The starting design is an 83-residue helical minibinder set against a PhzA/PhzB family protein from Microbacterium sp. All structures and outcomes here are computed predictions, with nothing measured in the laboratory.

Target sequence: MSSVDSEADRERERNRATVRRFFELPICDERRALYAEDGVKEMATHGMRWTGQEALRRGDEYNLQFDSGWHHKEPTIWATEDPKVFWVEVDGEGARSFGGCDPLPVGGPYVFRITLDNGKIKLLREWSVKPTPPQ

Starting design: MSEKTREKIEEILKALKELEKTKNTDPDYKEKAFIQFTPHQNELVKLAKKDSAEMTKKVVAAYVYLGNFDIDGFKKTLENILK

This is the structural model for those sequences.
């Protein structure tokens, strides 16, 4: 094994640990700190993005205000040839209140592509199922 | 629909039409709409509950669109309530 391959393998394993930690943590300051200062969360199915720590904090505040019991189940993490890039399949579950109405279940299957730089998340792209309006 | 519910929806739509002028030029348009209009959610749902279960469902549907960052869906749903 060349020294280049060993360094890439070590970087990949460090980055895998960061990705796993992201899905183990609840919405909190520690989880948000896994993003780079200029990190981006892109909600691809919604056409929406949060750029940088302040925007990410505001998105977290909204979710904490209206979500209950939100969490990710056990993720499946797929490394790639690039030690900085990962794909994740994971289910999420929880509920969301819409203005004091009974919370509606939210969640379902998620796919993420996560790109790290210098050990921090630079881009987290999320694909998810959109909630259906109540009938 | 009560006059209070109508007035609140009209207030929201007036503000949204003003914000919408930047829809095609502001890359933060959806974030700004989300931040501006989610604070009205509790009051509008509360007003709708006093009107009827049907009105409540319509208002909640609008806020599902907003929560999905579908600002056009939010707008159209509110406009349909006023018809």
């Amino acid at each position: 094994m060349s020294s280049v391959d060993s360094e890439a393998d070590r970087e990949r394993e460090r980055n895998r640990a960061t990705v796993r930690r992201f899905f183990e943590l609840p919405i909190c300051d520690e989880r948000r700190a896994l993003y780079a200062e200029d990190g981006v969360k892109e909600m691809a199915t919604h056409g929406m993005r949060w750029t940088g720590q302040e925007a990410l904090r505001r998105g977290d505040e909204y979710n904490l205000q209206f979500d209950s019991g939100w969490h990710h189940k056990e993720p499946t993490i797929w490394a790639t040839e690039d030690p900085k890039v990962f794909w994740v399949e994971v289910d999420g579950e929880g509920a969301r209140s819409f203005g004091g109405c009974d919370p509606l279940p939210v969640g379902g299957p998620y796919v993420f592509r996560i790109t790290l730089d210098n050990g921090k998340i630079k881009l987290l792209r999320e694909w998810s199922v959109k909630p259906t309006p109540p009938q | 629909m009560s006059e209070k519910t109508r007035e609140k929806i009209e207030e929201i739509l007036k503000a949204l039409k003003e914000l919408e002028k930047t829809k095609n030029t502001d890359p933060d348009y959806k974030e700004k709409a989300f931040i501006q209009f989610t604070p009205h959610q509790n009051e509008l749902v509360k007003l709708a509950k006093k009107d009827s279960a049907e009105m409540t469902k319509k208002v909640v549907a609008a806020y599902v669109y907003l929560g999905n960052f579908d600002i056009d869906g939010f707008k159209k749903t509110l406009e349909n309530i006023l018809k």

The binder's helix 2 lays E31, F34, I35 and T38 across the target's M48, W50, R58 and Y62. Its helix 3 covers the target's F98 and the proline-rich stretch from P131 to Q135. Just beyond that helix, binder F69 rests against target M43, H46, M48 and W50.

## Design 1

What does D to Q at position 70 do?

Predicted binding stays about the same, and the starting design is retained. In this binder loop, aspartate has no lasting contact and glutamine only grazes the target's K130, so the charge appears to matter little here.

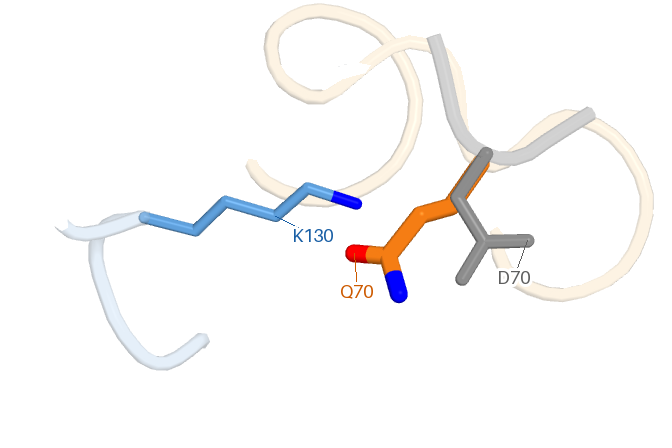
D to Q at position 70 near target K130, with the old side chain gray, the new one orange and the target blue. In every panel, a dashed line is a polar contact in that particular model; a bond that most other predictions lack is treated as absent in the text.

## Design 2

What follows from F to W at position 34, N to V at 42 and F to Y at 69?

The result is a comparable predicted binder, and the mutations are dropped. On helix 2, W34 keeps the target's Y62 but loses W50, while V42 trades target G99 for F66. Binder Y69 keeps the phenylalanine's partners. The gains and losses may simply balance.

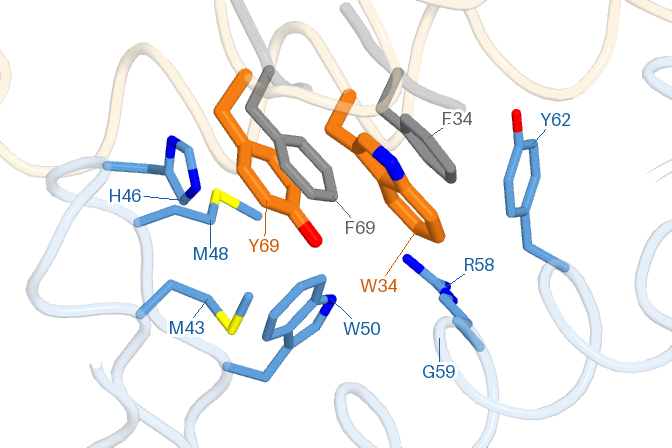
F to Y at position 69 and F to W at 34, with target H46, M48, W50 and Y62.

## Design 3

How does the binder fare with F to K at position 34, Q to F at 41 and K to Y at 57?

It becomes a poorer predicted binder. Its placement is too uncertain to read new contacts. Putting a charge where F34 lay against the target's aromatic W50 and Y62 could be costly, but the other mutations also alter interface residues.

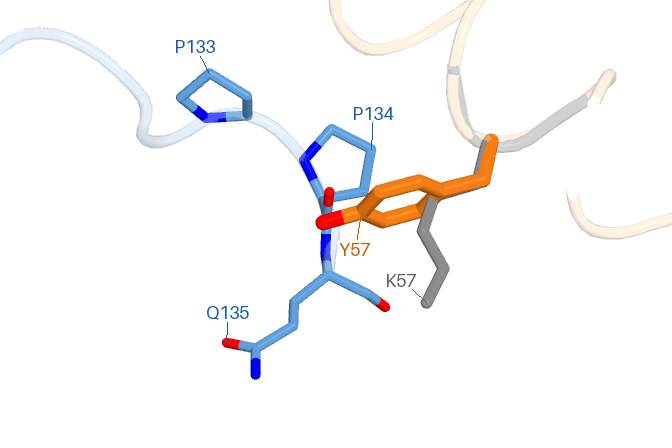
K to Y at position 57, overlaid on the earlier design's pose beside target P133, P134 and Q135.

## Design 4

What about F to Y at position 69 alone?

This is an essentially equivalent predicted binder, so the starting design stays. The ring still meets the target's M43, H46 and M48, though no longer W50, suggesting that the patch tolerates a hydroxyl without rewarding it.

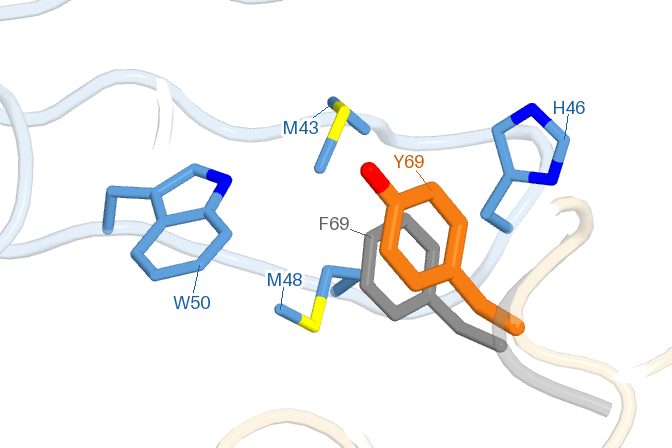
F to Y at position 69 among target M43, H46, M48 and W50.

## Design 5

What comes of K to R at position 49, V to L at 64 and F to M at 69?

A poorer predicted binder results, with no reliable placement. Leucine may fit awkwardly where valine met the target's F98, P131 and P133, or flexible methionine may be a weak substitute for a flat ring. The effects cannot be separated.

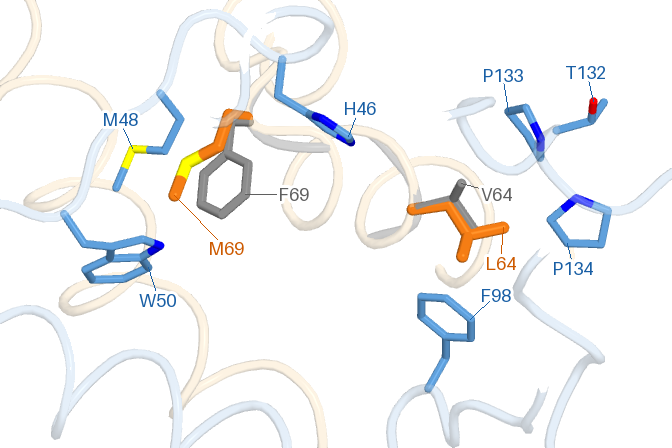
V to L at position 64 and F to M at 69, overlaid on the earlier pose near target M48, W50, F98 and P133.

## Design 6

What happens with P to E at position 27, G to N at 67 and N to A at 68?

Together they make a better predicted binder, now the best design so far. On helix 3, N67 reaches the target's R96 and F98, where glycine offered no side chain. A68 gives up the asparagine's hydrogen bond to the backbone of target P131, but lies against that proline and bonds to target H46 through its own backbone. Binder E27 makes no lasting contact, so helix 3 is the likelier source of the gain, though no mutation is isolated.

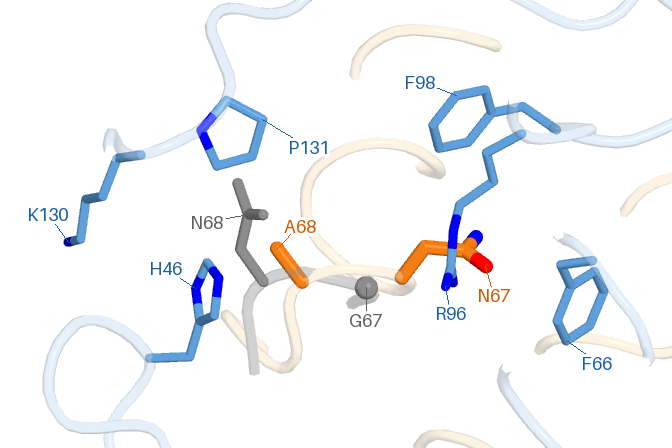
N to A at position 68 and G to N at 67, with target H46, R96, F98 and P131.

## Design 7

What is the effect of adding A to Y at position 68, D to Q at 70 and G to S at 73?

The design is a better predicted binder, and all three carry forward. Y68 spreads its ring across the target's H46, F98 and P131, plausibly burying more surface than alanine. Q70 hydrogen bonds to the backbone of target H46, whereas aspartate only brushed target K130. Binder S73 stays off the interface. Since Q70 alone changed little in design 1, any benefit from it probably depends on its new neighbors.

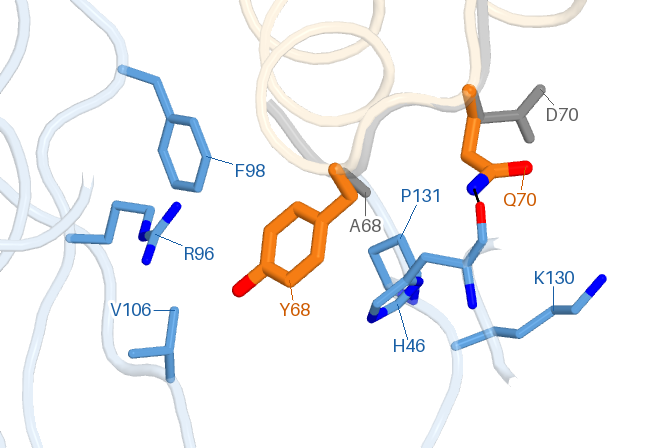
A to Y at position 68 and D to Q at 70, with target H46, F98, K130 and P131.

## Design 8

Where do Q to H at position 41, N to S at 42 and F to D at 69 lead?

They give a far poorer predicted binder whose position on the target is unresolved. Aspartate seems ill suited to the target's nonpolar M48 and W50, which F69 covered. Binder Q41 and N42 also touched the target's F98 to G100 loop, so the blame may be shared.

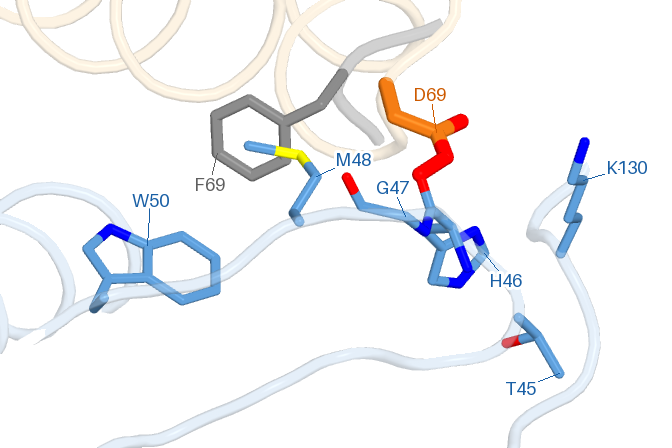
F to D at position 69 near target H46, M48 and W50.

## Design 9

How do E to D at position 31, Q to R at 41 and Q to N at 70 compare?

This is a much poorer predicted binder than the best design so far, and it cannot be placed reliably. Binder E31 had a salt bridge to target R58 and a hydrogen bond to target Y62. Shorter side chains at 31 and 70 may fall short of their partners despite similar chemistry.

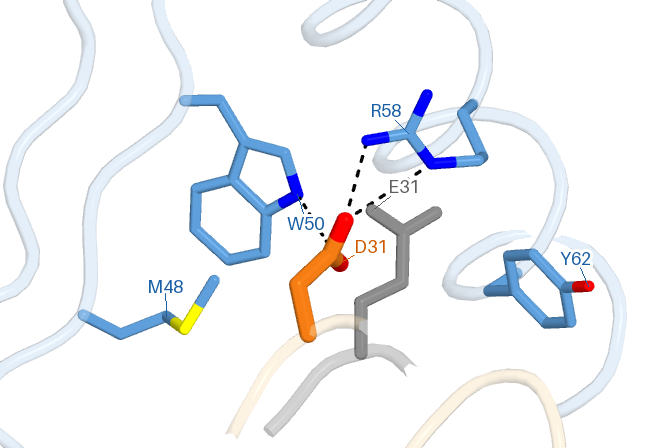
E to D at position 31 near target W50, R58 and Y62.

## Design 10

What does K to S at position 30 change?

It alone yields a far poorer predicted binder. From helix 2, lysine hydrogen bonds to the backbone of target H46 and G47 and lies along M48. Serine only skims M48, which suggests that this position needs a long hydrogen bond donor.

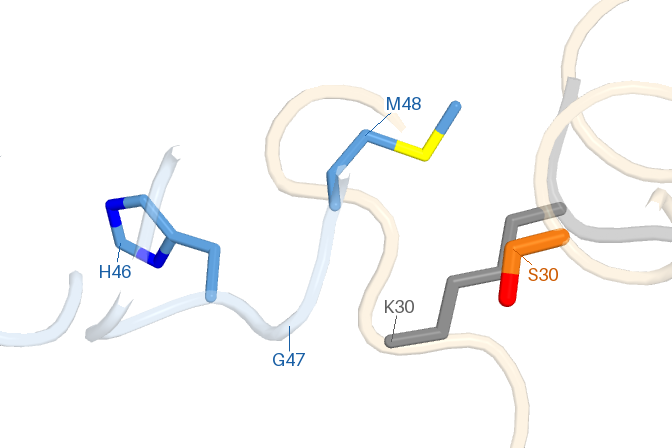
K to S at position 30 beside target H46, G47 and M48.

## Design 11

What results from F to I at position 34, Q to R at 41 and V to Y at 64?

Predicted binding hardly moves, and none is kept. Y64 covers more of the target's P131 to P134 stretch, and R41 picks up target F66 as I34 lets it go. Binder E31 loses its hydrogen bond to target Y62, perhaps offsetting the extra packing.

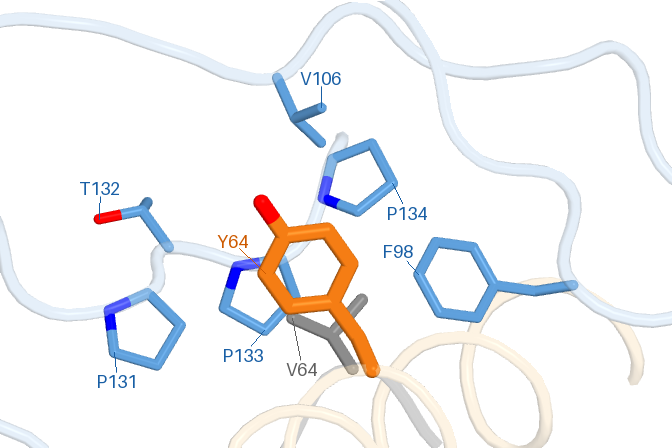
V to Y at position 64 with target F98 and P131 to P134.

## Design 12

What if the mutations are L to K at position 19, Y to N at 68 and Q to E at 70?

The design is a far poorer predicted binder. N68 bonds to the backbone of target P131 and E70 forms a salt bridge with target K130, but these apparently cannot replace the tyrosine's packing and the glutamine's bond to target H46. Binder K30 and E31 also lose hydrogen bonds. K19, on helix 1 and outside the interface, might disturb the binder's fold.

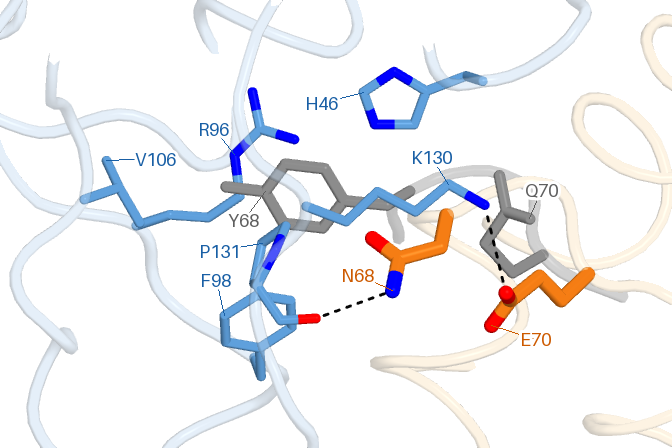
Y to N at position 68 and Q to E at 70, with target H46, F98, K130 and P131.

## Design 13

How does the binder respond to E to K at position 31, N to D at 42 and K to H at 49?

It turns into a much poorer predicted binder, with no trustworthy pose. K31 could repel the glutamate's former partner, target R58. The other mutations replace residues that hydrogen bonded to the backbone of target G100 and may contribute.

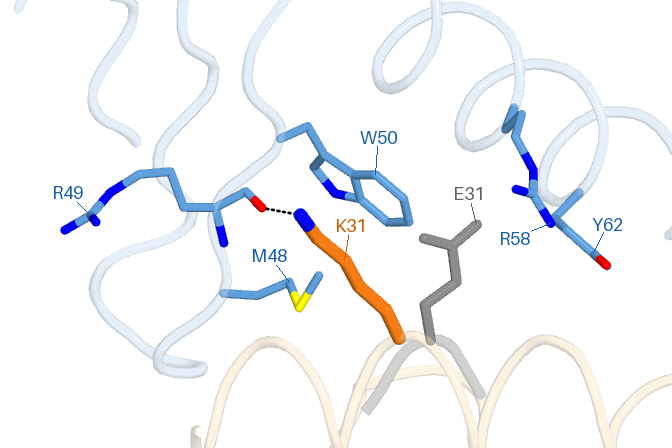
E to K at position 31 near target W50, R58 and Y62.

## Design 14

What does T to V at position 77 do?

It produces a far better predicted binder and is carried forward. Neither residue at this helix 4 position makes lasting contact with the target, so direct contacts do not explain the gain. Swapping a hydroxyl for a methyl may alter how the binder's helices settle. Elsewhere, binder V60 and Y63 gain the target's F98, and Y63 also reaches target F66, while binder Q41 and N42 release the target's F98 to G100 loop.

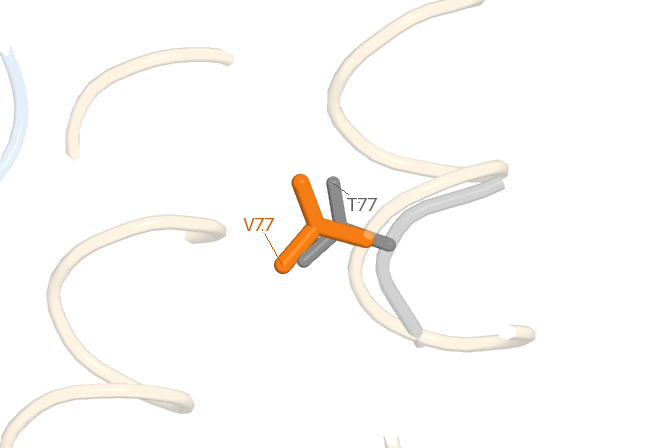
T to V at position 77, with no target residue near enough to draw.

## Design 15

What follows from V to F at position 60, Y to N at 63 and Y to F at 68?

A far poorer predicted binder emerges. F60 adds the target's C101 and L104, and F68 adds target F98, so wider contact is no guarantee. N63 bonds to the backbone of target F98 but loses F66, and binder N67 loses its hydrogen bond to target R96. These losses may outweigh the additions.

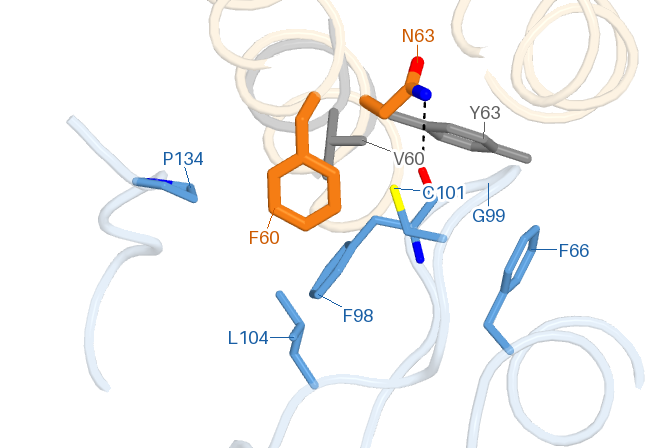
V to F at position 60 and Y to N at 63, with target F66, F98, C101 and L104.

## Design 16

How does Y to M at position 65 fare?

It makes a much poorer predicted binder. Methionine meets the target's P131 and P133 just as tyrosine does, though a ring may suit prolines better. The effect may also be indirect: along helix 3, Y63 loses target F66 and F98, and V64 loses target P133.

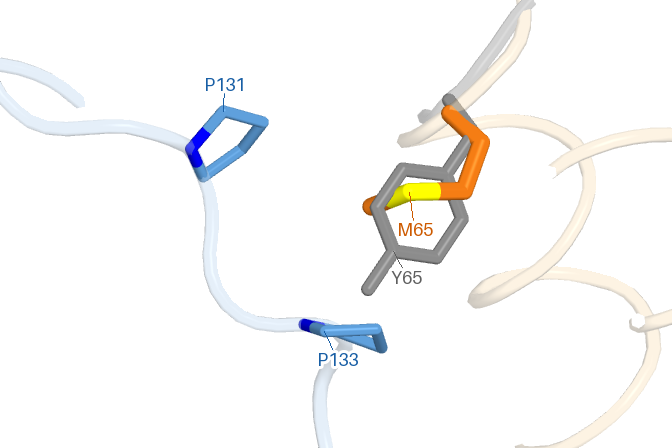
Y to M at position 65 beside target P131 and P133.

## What this target wants

The best overall is design 14, a far better predicted binder than the start. It carries E27, N67, Y68, Q70, S73 and V77.

Final design: MSEKTREKIEEILKALKELEKTKNTDEDYKEKAFIQFTPHQNELVKLAKKDSAEMTKKVVAAYVYLNYFQIDSFKKVLENILK

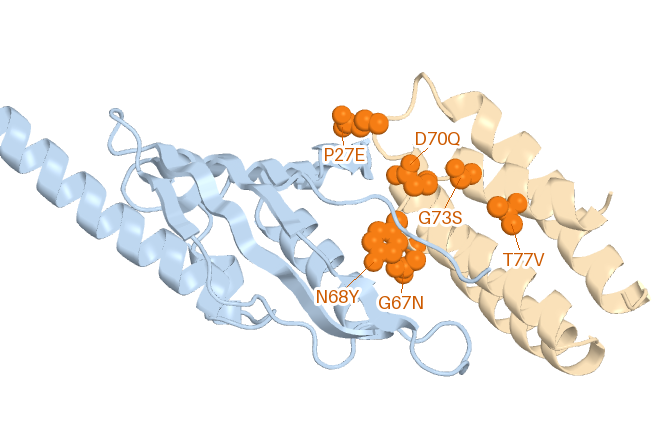
The final complex, with the target pale blue, the binder pale orange and side chains that differ from the start as orange spheres.

On the binder's helix 2, the predictions favor long, charged side chains: K30 to reach the backbone of target H46 and G47, and E31 to pair with target R58. Beside them, binder F34 and I35 supply nonpolar cover for target Y62.

On helix 3, they favor aromatic rings: Y63 against the target's F66 and F98, Y65 against its P131 and P133, and Y68 against its H46 and P131. Compact valines suffice at binder positions 60 and 64. Amides at 67 and 70 provide hydrogen bonds to target R96 and the H46 backbone, while a ring at 69 covers target M48 and W50. Away from the interface, valine is strongly preferred to threonine at binder position 77.

The clearest things to avoid in the binder are serine at 30 and methionine at 65, each costly alone in the predictions. A shortened or positive residue at 31, aspartate at 69 and asparagine at 63 or 68 also look unfavorable, though that evidence comes only from combined mutations.